# Nanobody design review: At5g54067

The target is the B3 domain-containing protein At5g54067, from Brassicaceae.

Target sequence: MNYNDPLEPAMIITKVLSKSDIVGNVVLPKAEVMSVLTRMNVNDQDLLNGVEVQVDDIMEDDLYTVTLKVSGIDKPKYYFGTGWSTMKHSLDLSEGDVLKLYWSHLDNKFVVLNFQYSVLPLMIPV

Starting nanobody, numbered sequentially along the chain: QVQLVESGGGSVQAGGSLRLSCAASGSSFIILSMGWYRQAPGKQRELVAAIARSGSTYYADFVKGRFTISRDNAKNTVYLQMNSLKPEDTAVYYCKALVFYIGRGGYVDDYWGQGTQVTVSS

The two are predicted to dock like this:
Amino acid sequence: MNYNDPLEPAMIITKVLSKSDIVGNVVLPKAEVMSVLTRMNVNDQDLLNGVEVQVDDIMEDDLYTVTLKVSGIDKPKYYFGTGWSTMKHSLDLSEGDVLKLYWSHLDNKFVVLNFQYSVLPLMIPV
Amino acid sequence: QVQLVESGGGSVQAGGSLRLSCAASGSSFIILSMGWYRQAPGKQRELVAAIARSGSTYYADFVKGRFTISRDNAKNTVYLQMNSLKPEDTAVYYCKALVFYIGRGGYVDDYWGQGTQVTVSS
Repeated sequence: MNYNDPLEPAMIITKVLSKSDIVGNVVLPKAEVMSVLTRMNVNDQDLLNGVEVQVDDIMEDDLYTVTLKVSGIDKPKYYFGTGWSTMKHSLDLSEGDVLKLYWSHLDNKFVVLNFQYSVLPLMIPV
Repeated sequence: QVQLVESGGGSVQAGGSLRLSCAASGSSFIILSMGWYRQAPGKQRELVAAIARSGSTYYADFVKGRFTISRDNAKNTVYLQMNSLKPEDTAVYYCKALVFYIGRGGYVDDYWGQGTQVTVSS
């Protein structure tokens, strides 16, 4: 049974960044990406060519465009290609940091939830 | 923790209007989106309308044109303006917020209000 509730909280991708994620492209956890892909109405065939997605940093009011890709069909690895270098440098991400992404169905974009580099949380909405 | 408090429910004649409010309070959170759900006796809870942080909206087919969702970001409050009410709109209306907690790596969770009764008489 398929409930398409736009406020469902289970659409998070979490990655502890490795050295290879920092020096190259970030490889995302397969199971979490596949869950999000169902909500994005995107399949592995689309990802072979690459799908541009937006990533919103709501604390800094910054918006990044990255390409979500898959390495192949047989043993797929899901990763951010184009745009990742800009995003990781702007967020000052290093090996061992946790990248956490929420898929907003209403806005059709990711929201980055990496706020441990920020000062105390703000209660004020944007 | 986030607390959601609904208000604005009550009884009204068919064709009338009501405005529901849902105010979020608490600490260390950012609201990602909010929405209204309703549950009539013997029926499942159903989505009525939702609004994203950006202002993007969604309406269930049965309420489009009669209800308007809006938000006041400064007050962490969402509204549901209900016009041209019908007896079949009688239900308990629940507010839901999808929230990101900052700190300890951060996480997303949902919160529900207690509900407010809307009764529409013939």

All structures here are models, and the effects on binding are predictions that have not been tested by experiment.

## Round 1: Gly35Leu

Binder Gly35, in CDR1, only grazes target Leu7. Replacing it with leucine is predicted to weaken binding greatly, so the starting design remains the reference, the best design so far. The mutant has no reliable pose from which to read contacts, though one possibility is that this site lacks room for a side chain.

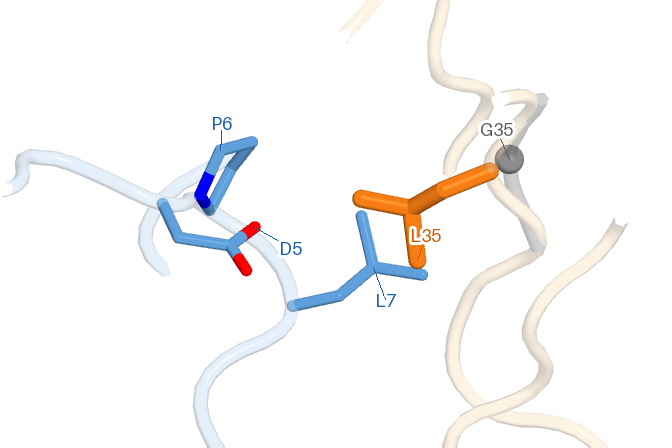
Gly35Leu overlaid on the reference pose, with the old residue in gray, the new in orange, and target Asp5, Pro6 and Leu7 in blue. In every panel, a dashed line is a polar contact in that particular model; the text follows the consensus of the predictions, so the two can differ.

## Round 2: Leu98Val

In CDR3, binder Leu98 rests against target Leu7, Pro9 and Tyr102. Shortening it to valine is predicted to strengthen binding, and the mutant becomes the reference. Val98 keeps the same partners, although binder Lys96 loses its salt bridge to target Asp5. The contacts do not explain the gain; a compact, less flexible side chain may simply fit this hydrophobic patch more easily.

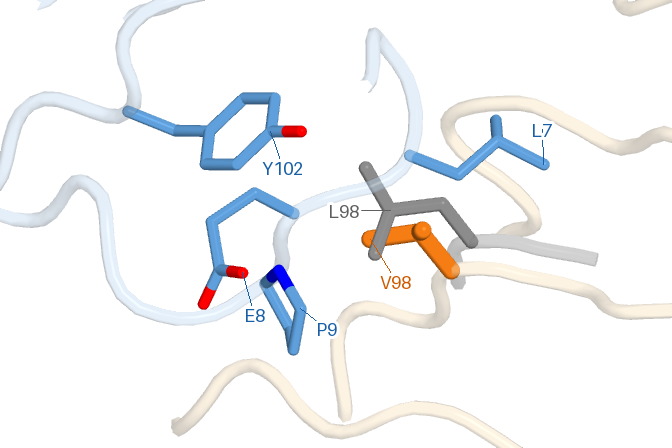
Leu98Val beside target Leu7, Glu8, Pro9 and Tyr102.

## Round 3: Ile51His+Asp109Arg

Binder Ile51 in CDR2 brushes target Leu106, and binder Asp109 in CDR3 brushes target Pro9. Predicted binding is essentially unchanged by the pair, which is not carried forward. Both new residues stay at the margin. Binder Lys96 regains its salt bridge to target Asp5, while binder Ile102 parts from target Phe115, changes that may offset each other.

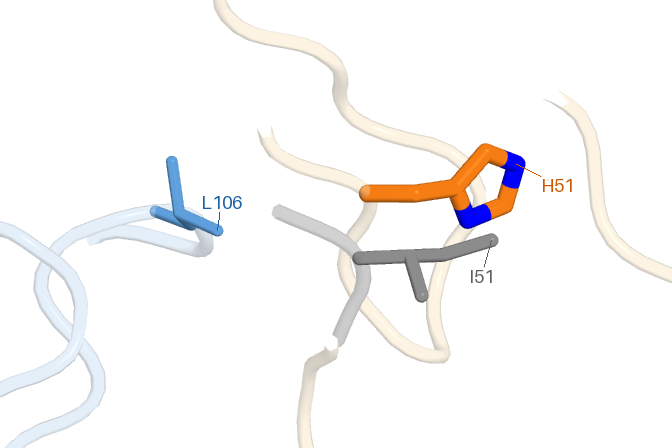
Ile51His near target Leu106.

## Round 4: Gly35Glu

This mutation puts an acidic side chain at binder Gly35, just within reach of target Leu7. It is predicted to weaken binding sharply, and the reference stands. Glu35 makes no firmer contact than glycine, while binder Tyr37 and Ala50 lose target Leu7 and binder Leu47 loses target Pro6. Added bulk, here carrying a charge, probably disrupts the nonpolar surface that receives this target loop.

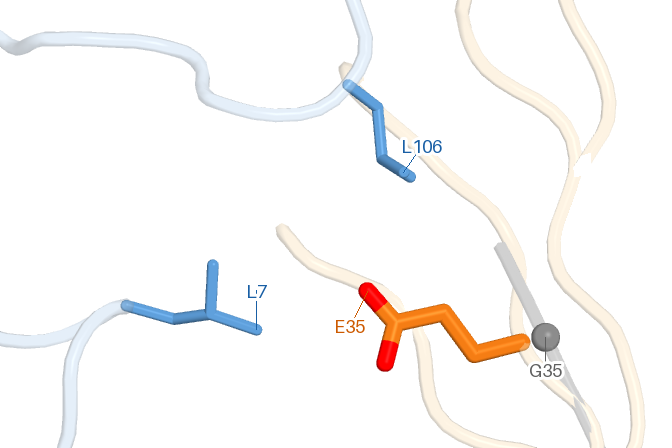
Gly35Glu near target Leu7 and Leu106, with the reference binder overlaid on the new pose.

## Round 5: Ala52Met+Gly106Trp

Binder Ala52 in CDR2 sits against target Leu106, and the backbone of binder Gly106 in CDR3 hydrogen-bonds to target Lys100. Enlarging both is predicted to weaken binding greatly, so neither mutation is kept.

Met52 adds contact with target Pro6, and Trp106 retains the backbone bond while spreading over target Phe115, Gln116, Tyr117 and Leu120. However, binder Ile102 loses target Phe115 and binder Val108 loses target Pro9. The new bulk may displace existing CDR3 packing, but neither mutation can be blamed alone.

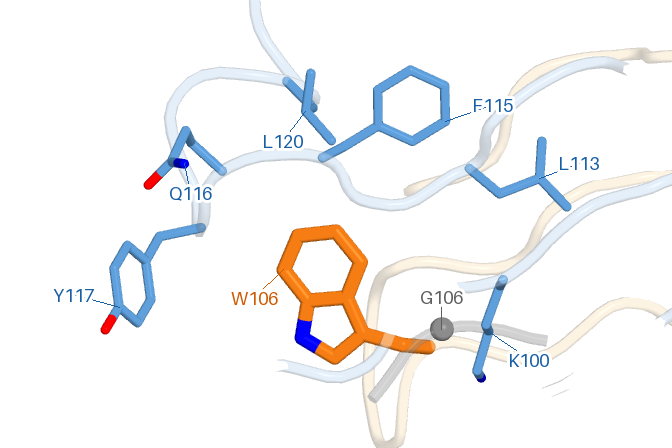
Gly106Trp with target Lys100, Phe115, Gln116, Tyr117 and Leu120.

## Round 6: Ser33Tyr+Thr57Glu

Binder Ser33 in CDR1 lightly touches target Pro6, Leu7 and Leu106, the last of which binder Thr57 in CDR2 also skims. The prediction is for much weaker binding, and the reference is retained.

Tyr33 lies against target Pro6, Leu7 and Tyr102, hydrogen-bonding to that tyrosine and to the proline's backbone. Glu57 has no lasting partner. Binder Val98 and Ile102 lose target Pro9 and Phe115, respectively, which suggests that the new bonds come at the expense of CDR3's fit.

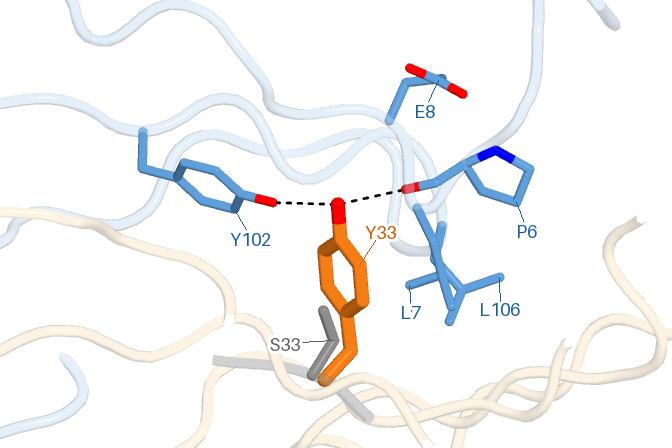
Ser33Tyr among target Pro6, Leu7, Tyr102 and Leu106.

## Round 7: Met34Ala+Ala50Met

Binder Met34 in CDR1 scarcely reaches target Leu7, whereas binder Ala50 in CDR2 nestles against target Leu7 and Leu106. Together the mutations are predicted to weaken binding and are set aside. Ala34 remains peripheral, Met50 adds target Pro6, and the salt bridge from binder Lys96 to target Asp5 returns, but the pose shifts. Methionine may crowd the interface, or removing Met34 may loosen the nanobody's own core.

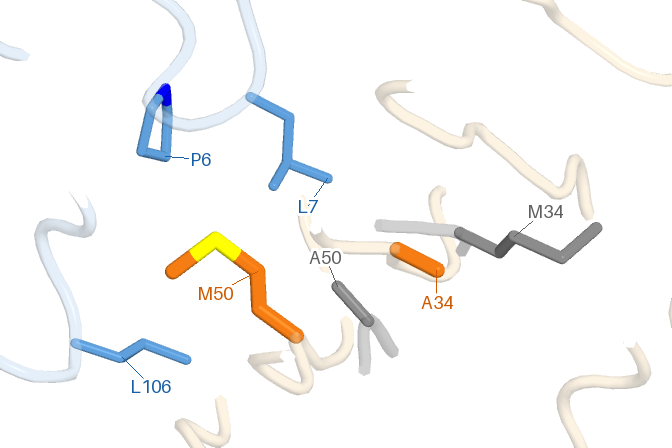
Met34Ala+Ala50Met with target Pro6, Leu7 and Leu106.

## Round 8: Lys96Ile+Arg104Trp

In CDR3, binder Lys96 lies along target Leu7 and hydrogen-bonds to its backbone, while binder Arg104 has no consistent partner. Binding is predicted to weaken, leaving the reference in place.

Ile96 still touches target Leu7, but its side chain cannot donate a hydrogen bond. Trp104 finds target Ile124. In a shifted pose, binder Leu47 gains target Leu7 and binder Ile102 loses target Phe115. The missing bond is a plausible cause, though it is not tested in isolation.

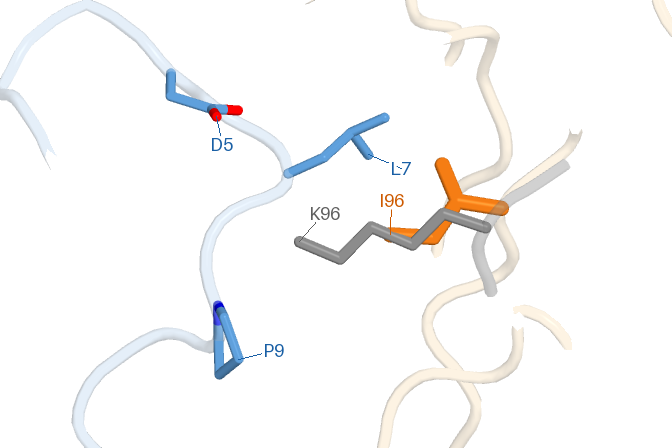
Lys96Ile beside target Asp5, Leu7 and Pro9.

## Round 9: Ser56Asn+Ile102Phe

Binder Ser56 in CDR2 hydrogen-bonds to target Asp107, and binder Ile102 in CDR3 leans on target Phe115. This pair is predicted to strengthen binding, and both mutations enter the reference.

Asn56 keeps the bond to target Asp107 and adds one to the backbone of target Leu106, as its longer amide side chain allows. Phe102 spans target Phe115 and Met59, both good partners for an aromatic ring. Each mutation extends an existing interaction, and either or both could account for the gain.

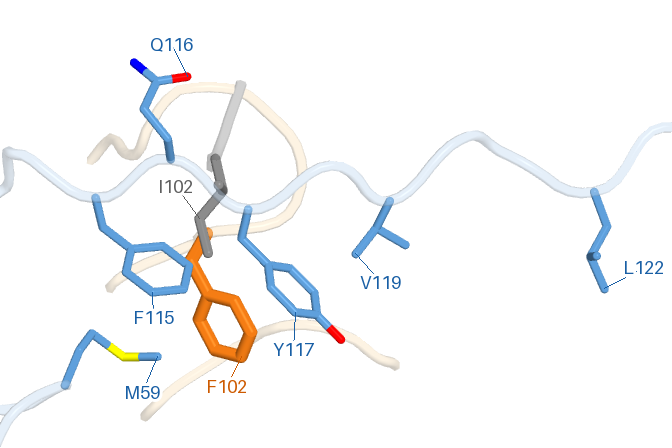
Ile102Phe with target Met59, Phe115 and nearby residues.

## Round 10: Gly35Tyr+Gly106Tyr

Tyrosines replace binder Gly35, at the edge of target Leu7, and binder Gly106, whose backbone bonds to target Lys100. The combination is predicted to weaken binding and is dropped.

The nanobody repositions, with Tyr35 against target Tyr3 and Leu106, and Tyr106 trading its backbone bond for target Met59, Leu113 and Phe115. Binder Arg53 gains a salt bridge to target Asp56 but nears the like charge of target Lys109. Binder Tyr37 and Ile30 release target Asp5 and Ile58, respectively. The rings appear to fit only in a less favorable arrangement.

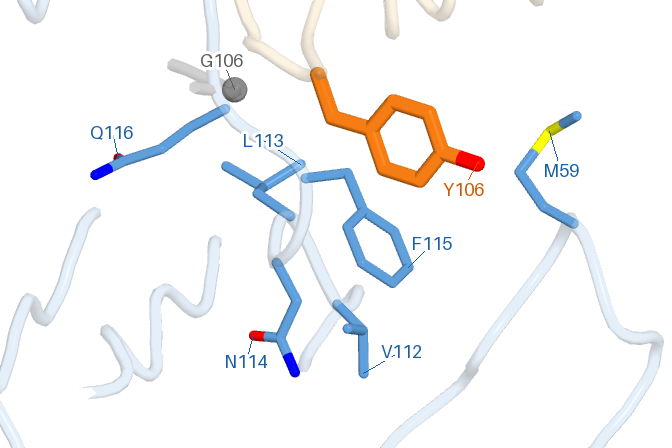
Gly106Tyr with target Met59, Leu113 and Phe115.

## Round 11: Val108Leu+Asp110Met

In CDR3, binder Val108 contacts target Pro9, Tyr102 and Leu113, and binder Asp110 shares that proline. Weaker binding is predicted, so the reference stays. Met110 holds on to target Pro9, but Leu108 now meets target Ile12 and Tyr102. Binder Val98 loses target Pro9, and binder Phe102 loses target Met59. Side-chain shape may matter more here than added hydrophobicity.

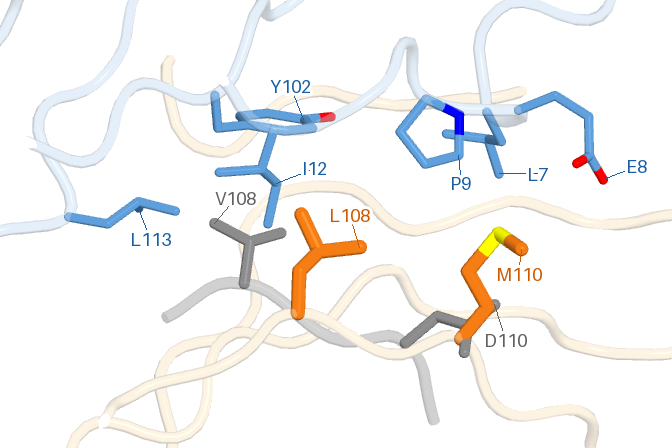
Val108Leu+Asp110Met with target Pro9, Ile12, Tyr102 and Leu113.

## Round 12: Gly35Met

A flexible, nonpolar methionine replaces binder Gly35, which makes only glancing contact with target Leu7. The mutation is predicted to weaken binding severely and is not kept. Met35 does pack against target Leu7, but binder Tyr37 and Ala50 lose that residue, and binder Lys96 loses its bond to the leucine's backbone. Since leucine and glutamate also fare badly at this position, lack of space is a likelier cause than polarity.

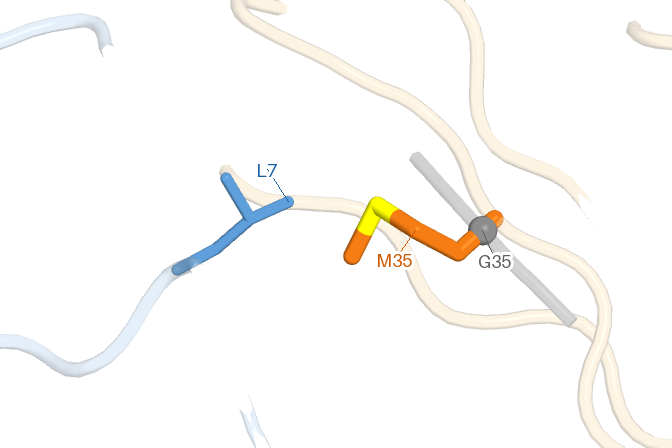
Gly35Met beside target Leu7.

## Round 13: Ser54Tyr

Binder Ser54 in CDR2 hydrogen-bonds to target Asp107. A tyrosine here is predicted to strengthen binding and joins the reference.

Tyr54 lies against target Asp56, Asp107 and Lys109, hydrogen-bonding to Asp56 and, through its own backbone, to Asp107. Binder Arg53 also gains a backbone bond to target Asp107, and binder Asn56 settles onto target Leu106. Tyrosine probably suits this charged patch because its ring covers the carbon portions of the side chains while its hydroxyl offers a polar partner.

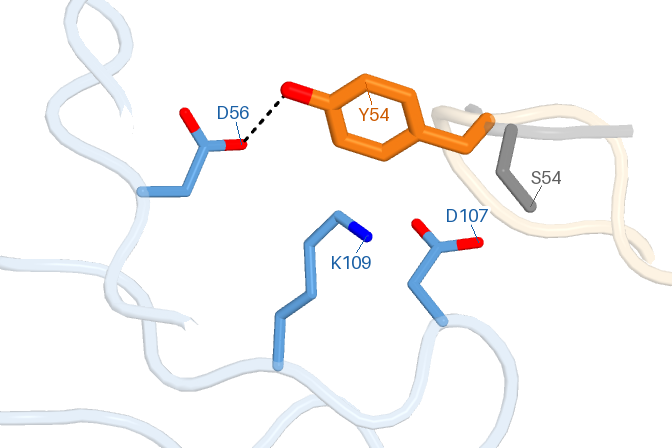
Ser54Tyr with target Asp56, Asp107 and Lys109.

## Round 14: Leu32Tyr+Lys96Tyr

Binder Leu32 in CDR1 rests on target Tyr102 and Val111, while binder Lys96 holds target Leu7 through packing and a bond to its backbone. Tyrosines at both sites are predicted to weaken binding greatly, and the reference is unchanged. The modeled pose is too uncertain to assign contacts. Crowding or loss of the lysine's bond could be responsible, but both are conjecture.

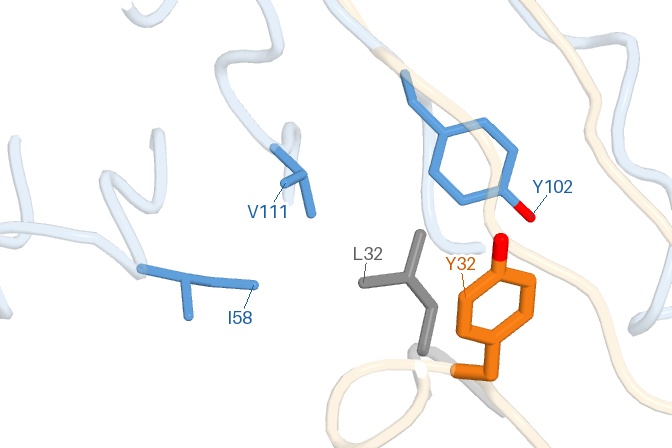
Leu32Tyr overlaid on the reference pose, with target Ile58, Tyr102 and Val111.

## Round 15: Gly35Phe+Phe102Tyr

Binder Gly35 hardly touches target Leu7, and binder Phe102 lies against target Met59. Predicted binding weakens substantially, so neither mutation is adopted.

The binder's new Tyr102 keeps target Met59, while Phe35 meets target Pro6 and Leu106 in an altered pose. Binder Tyr37 and Ala50 lose target Leu7, and binder Leu47 loses target Pro6. These losses match those of Gly35Glu, suggesting crowding at position 35, although a cost from Phe102Tyr cannot be excluded.

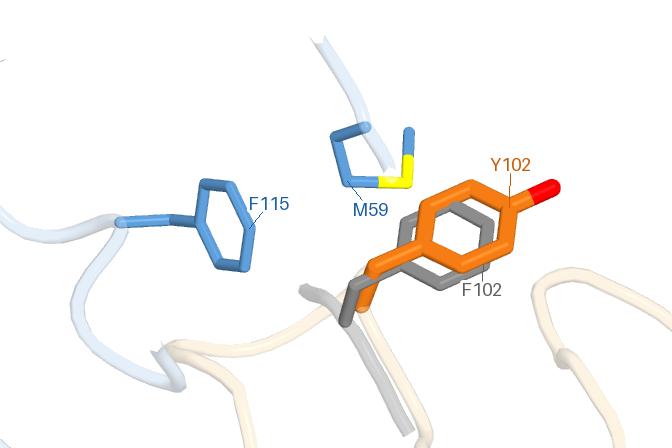
Phe102Tyr near target Met59 and Phe115, with the reference binder overlaid on the new pose.

## Round 16: Ile31Trp

Binder Ile31 in CDR1 has no stable contact with the target. Tryptophan in its place is predicted to weaken binding and is not retained. Trp31 finds no steady partner either, and binder Val108 loses target Ile12. The local contacts offer no explanation, so the effect may be indirect.

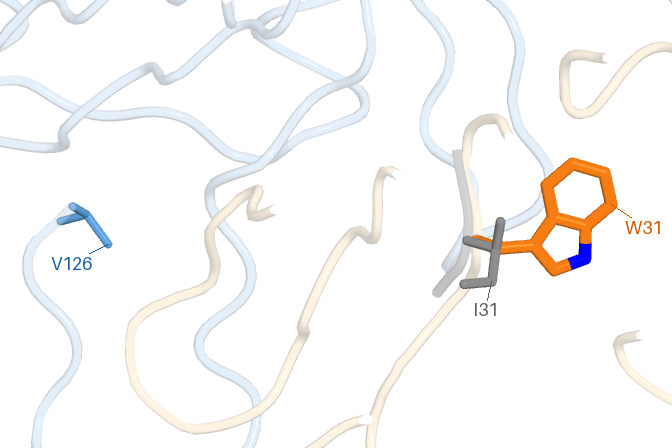
Ile31Trp with target Val126.

## Round 17: Gly103Asp

Binder Gly103 in CDR3 skims target Phe115. Aspartate leaves predicted binding about the same, and the reference keeps glycine. Asp103 only brushes target Phe115 and Tyr117, so its charge probably stays in solvent, with little cost or benefit.

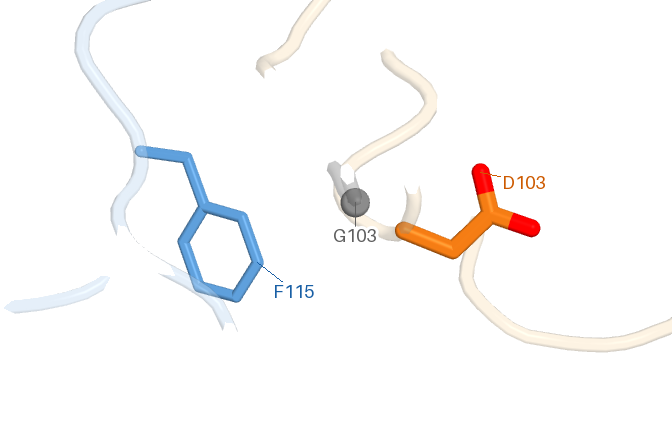
Gly103Asp near target Phe115.

## Round 18: Ala50Met+Ile51Leu

In CDR2, binder Ala50 sits against target Leu7, and binder Ile51 just reaches target Leu106. The pair is predicted to weaken binding greatly and is discarded.

The pose moves, placing Met50 on target Leu106 and leaving Leu51 without a regular partner. Binder Arg53 gains a salt bridge to target Asp56 and binder Tyr58 meets target Leu106, but binder Tyr37 and Lys96 both let go of target Leu7. Both variants containing Ala50Met shift the pose, which suggests a size limit, although neither isolates the mutation.

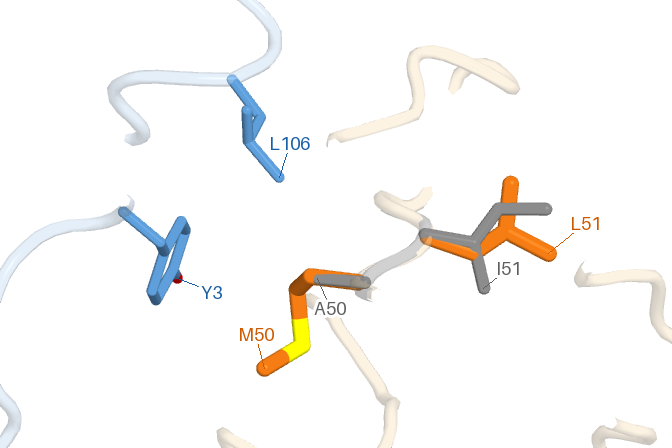
Ala50Met+Ile51Leu near target Tyr3 and Leu106, with the reference binder overlaid on the new pose.

## The best design

The reference from round 13 is the best overall. It carries Ser54Tyr+Ser56Asn+Leu98Val+Ile102Phe, has a confidently modeled interface, and is predicted to bind far more strongly than the starting nanobody.

Final sequence: QVQLVESGGGSVQAGGSLRLSCAASGSSFIILSMGWYRQAPGKQRELVAAIARYGNTYYADFVKGRFTISRDNAKNTVYLQMNSLKPEDTAVYYCKAVVFYFGRGGYVDDYWGQGTQVTVSS

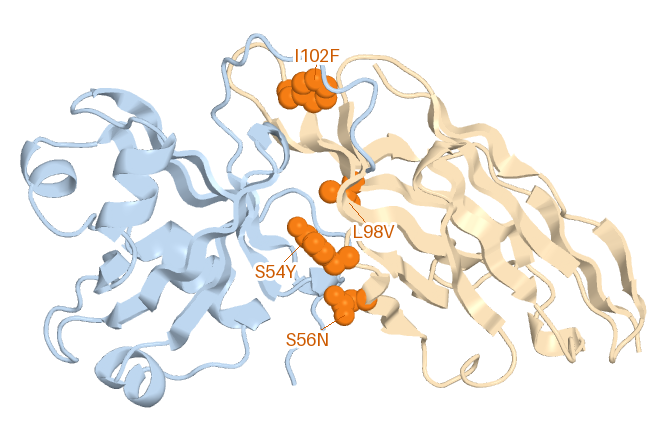
The final complex, with the target in pale blue, the binder in pale orange and the mutated side chains as orange spheres.

## What this target wants from a binder

The predictions favor a close fit around the target loop from Asp5 to Pro9. Binder Tyr37, Ala50, Lys96 and Val98 surround target Leu7, while binder Leu47 and Tyr58 meet target Pro6. Glycine at binder position 35 is the clearest preference, and valine is favored over leucine at 98. Paired mutations suggest keeping a small residue at 50 and the hydrogen-bonding lysine at 96.

Near target Asp56, Leu106, Asp107 and Lys109, the models favor side chains that combine packing with hydrogen bonds, as binder Tyr54 and Asn56 do. Hydrophobic residues carry much of the rest: binder Leu32 and Val108 on target Tyr102, binder Phe100 on target Leu113 and Phe115, and binder Phe102 on target Met59. The evidence supports binder Asn56 and Phe102 only as a pair.

The predictions chiefly argue against adding bulk around target Leu7. Large residues at binder positions 33, 52 and 106 also deserve caution, though they appear only in paired mutations. New contacts that displace the target loop or existing CDR3 packing tend to come with weaker predicted binding.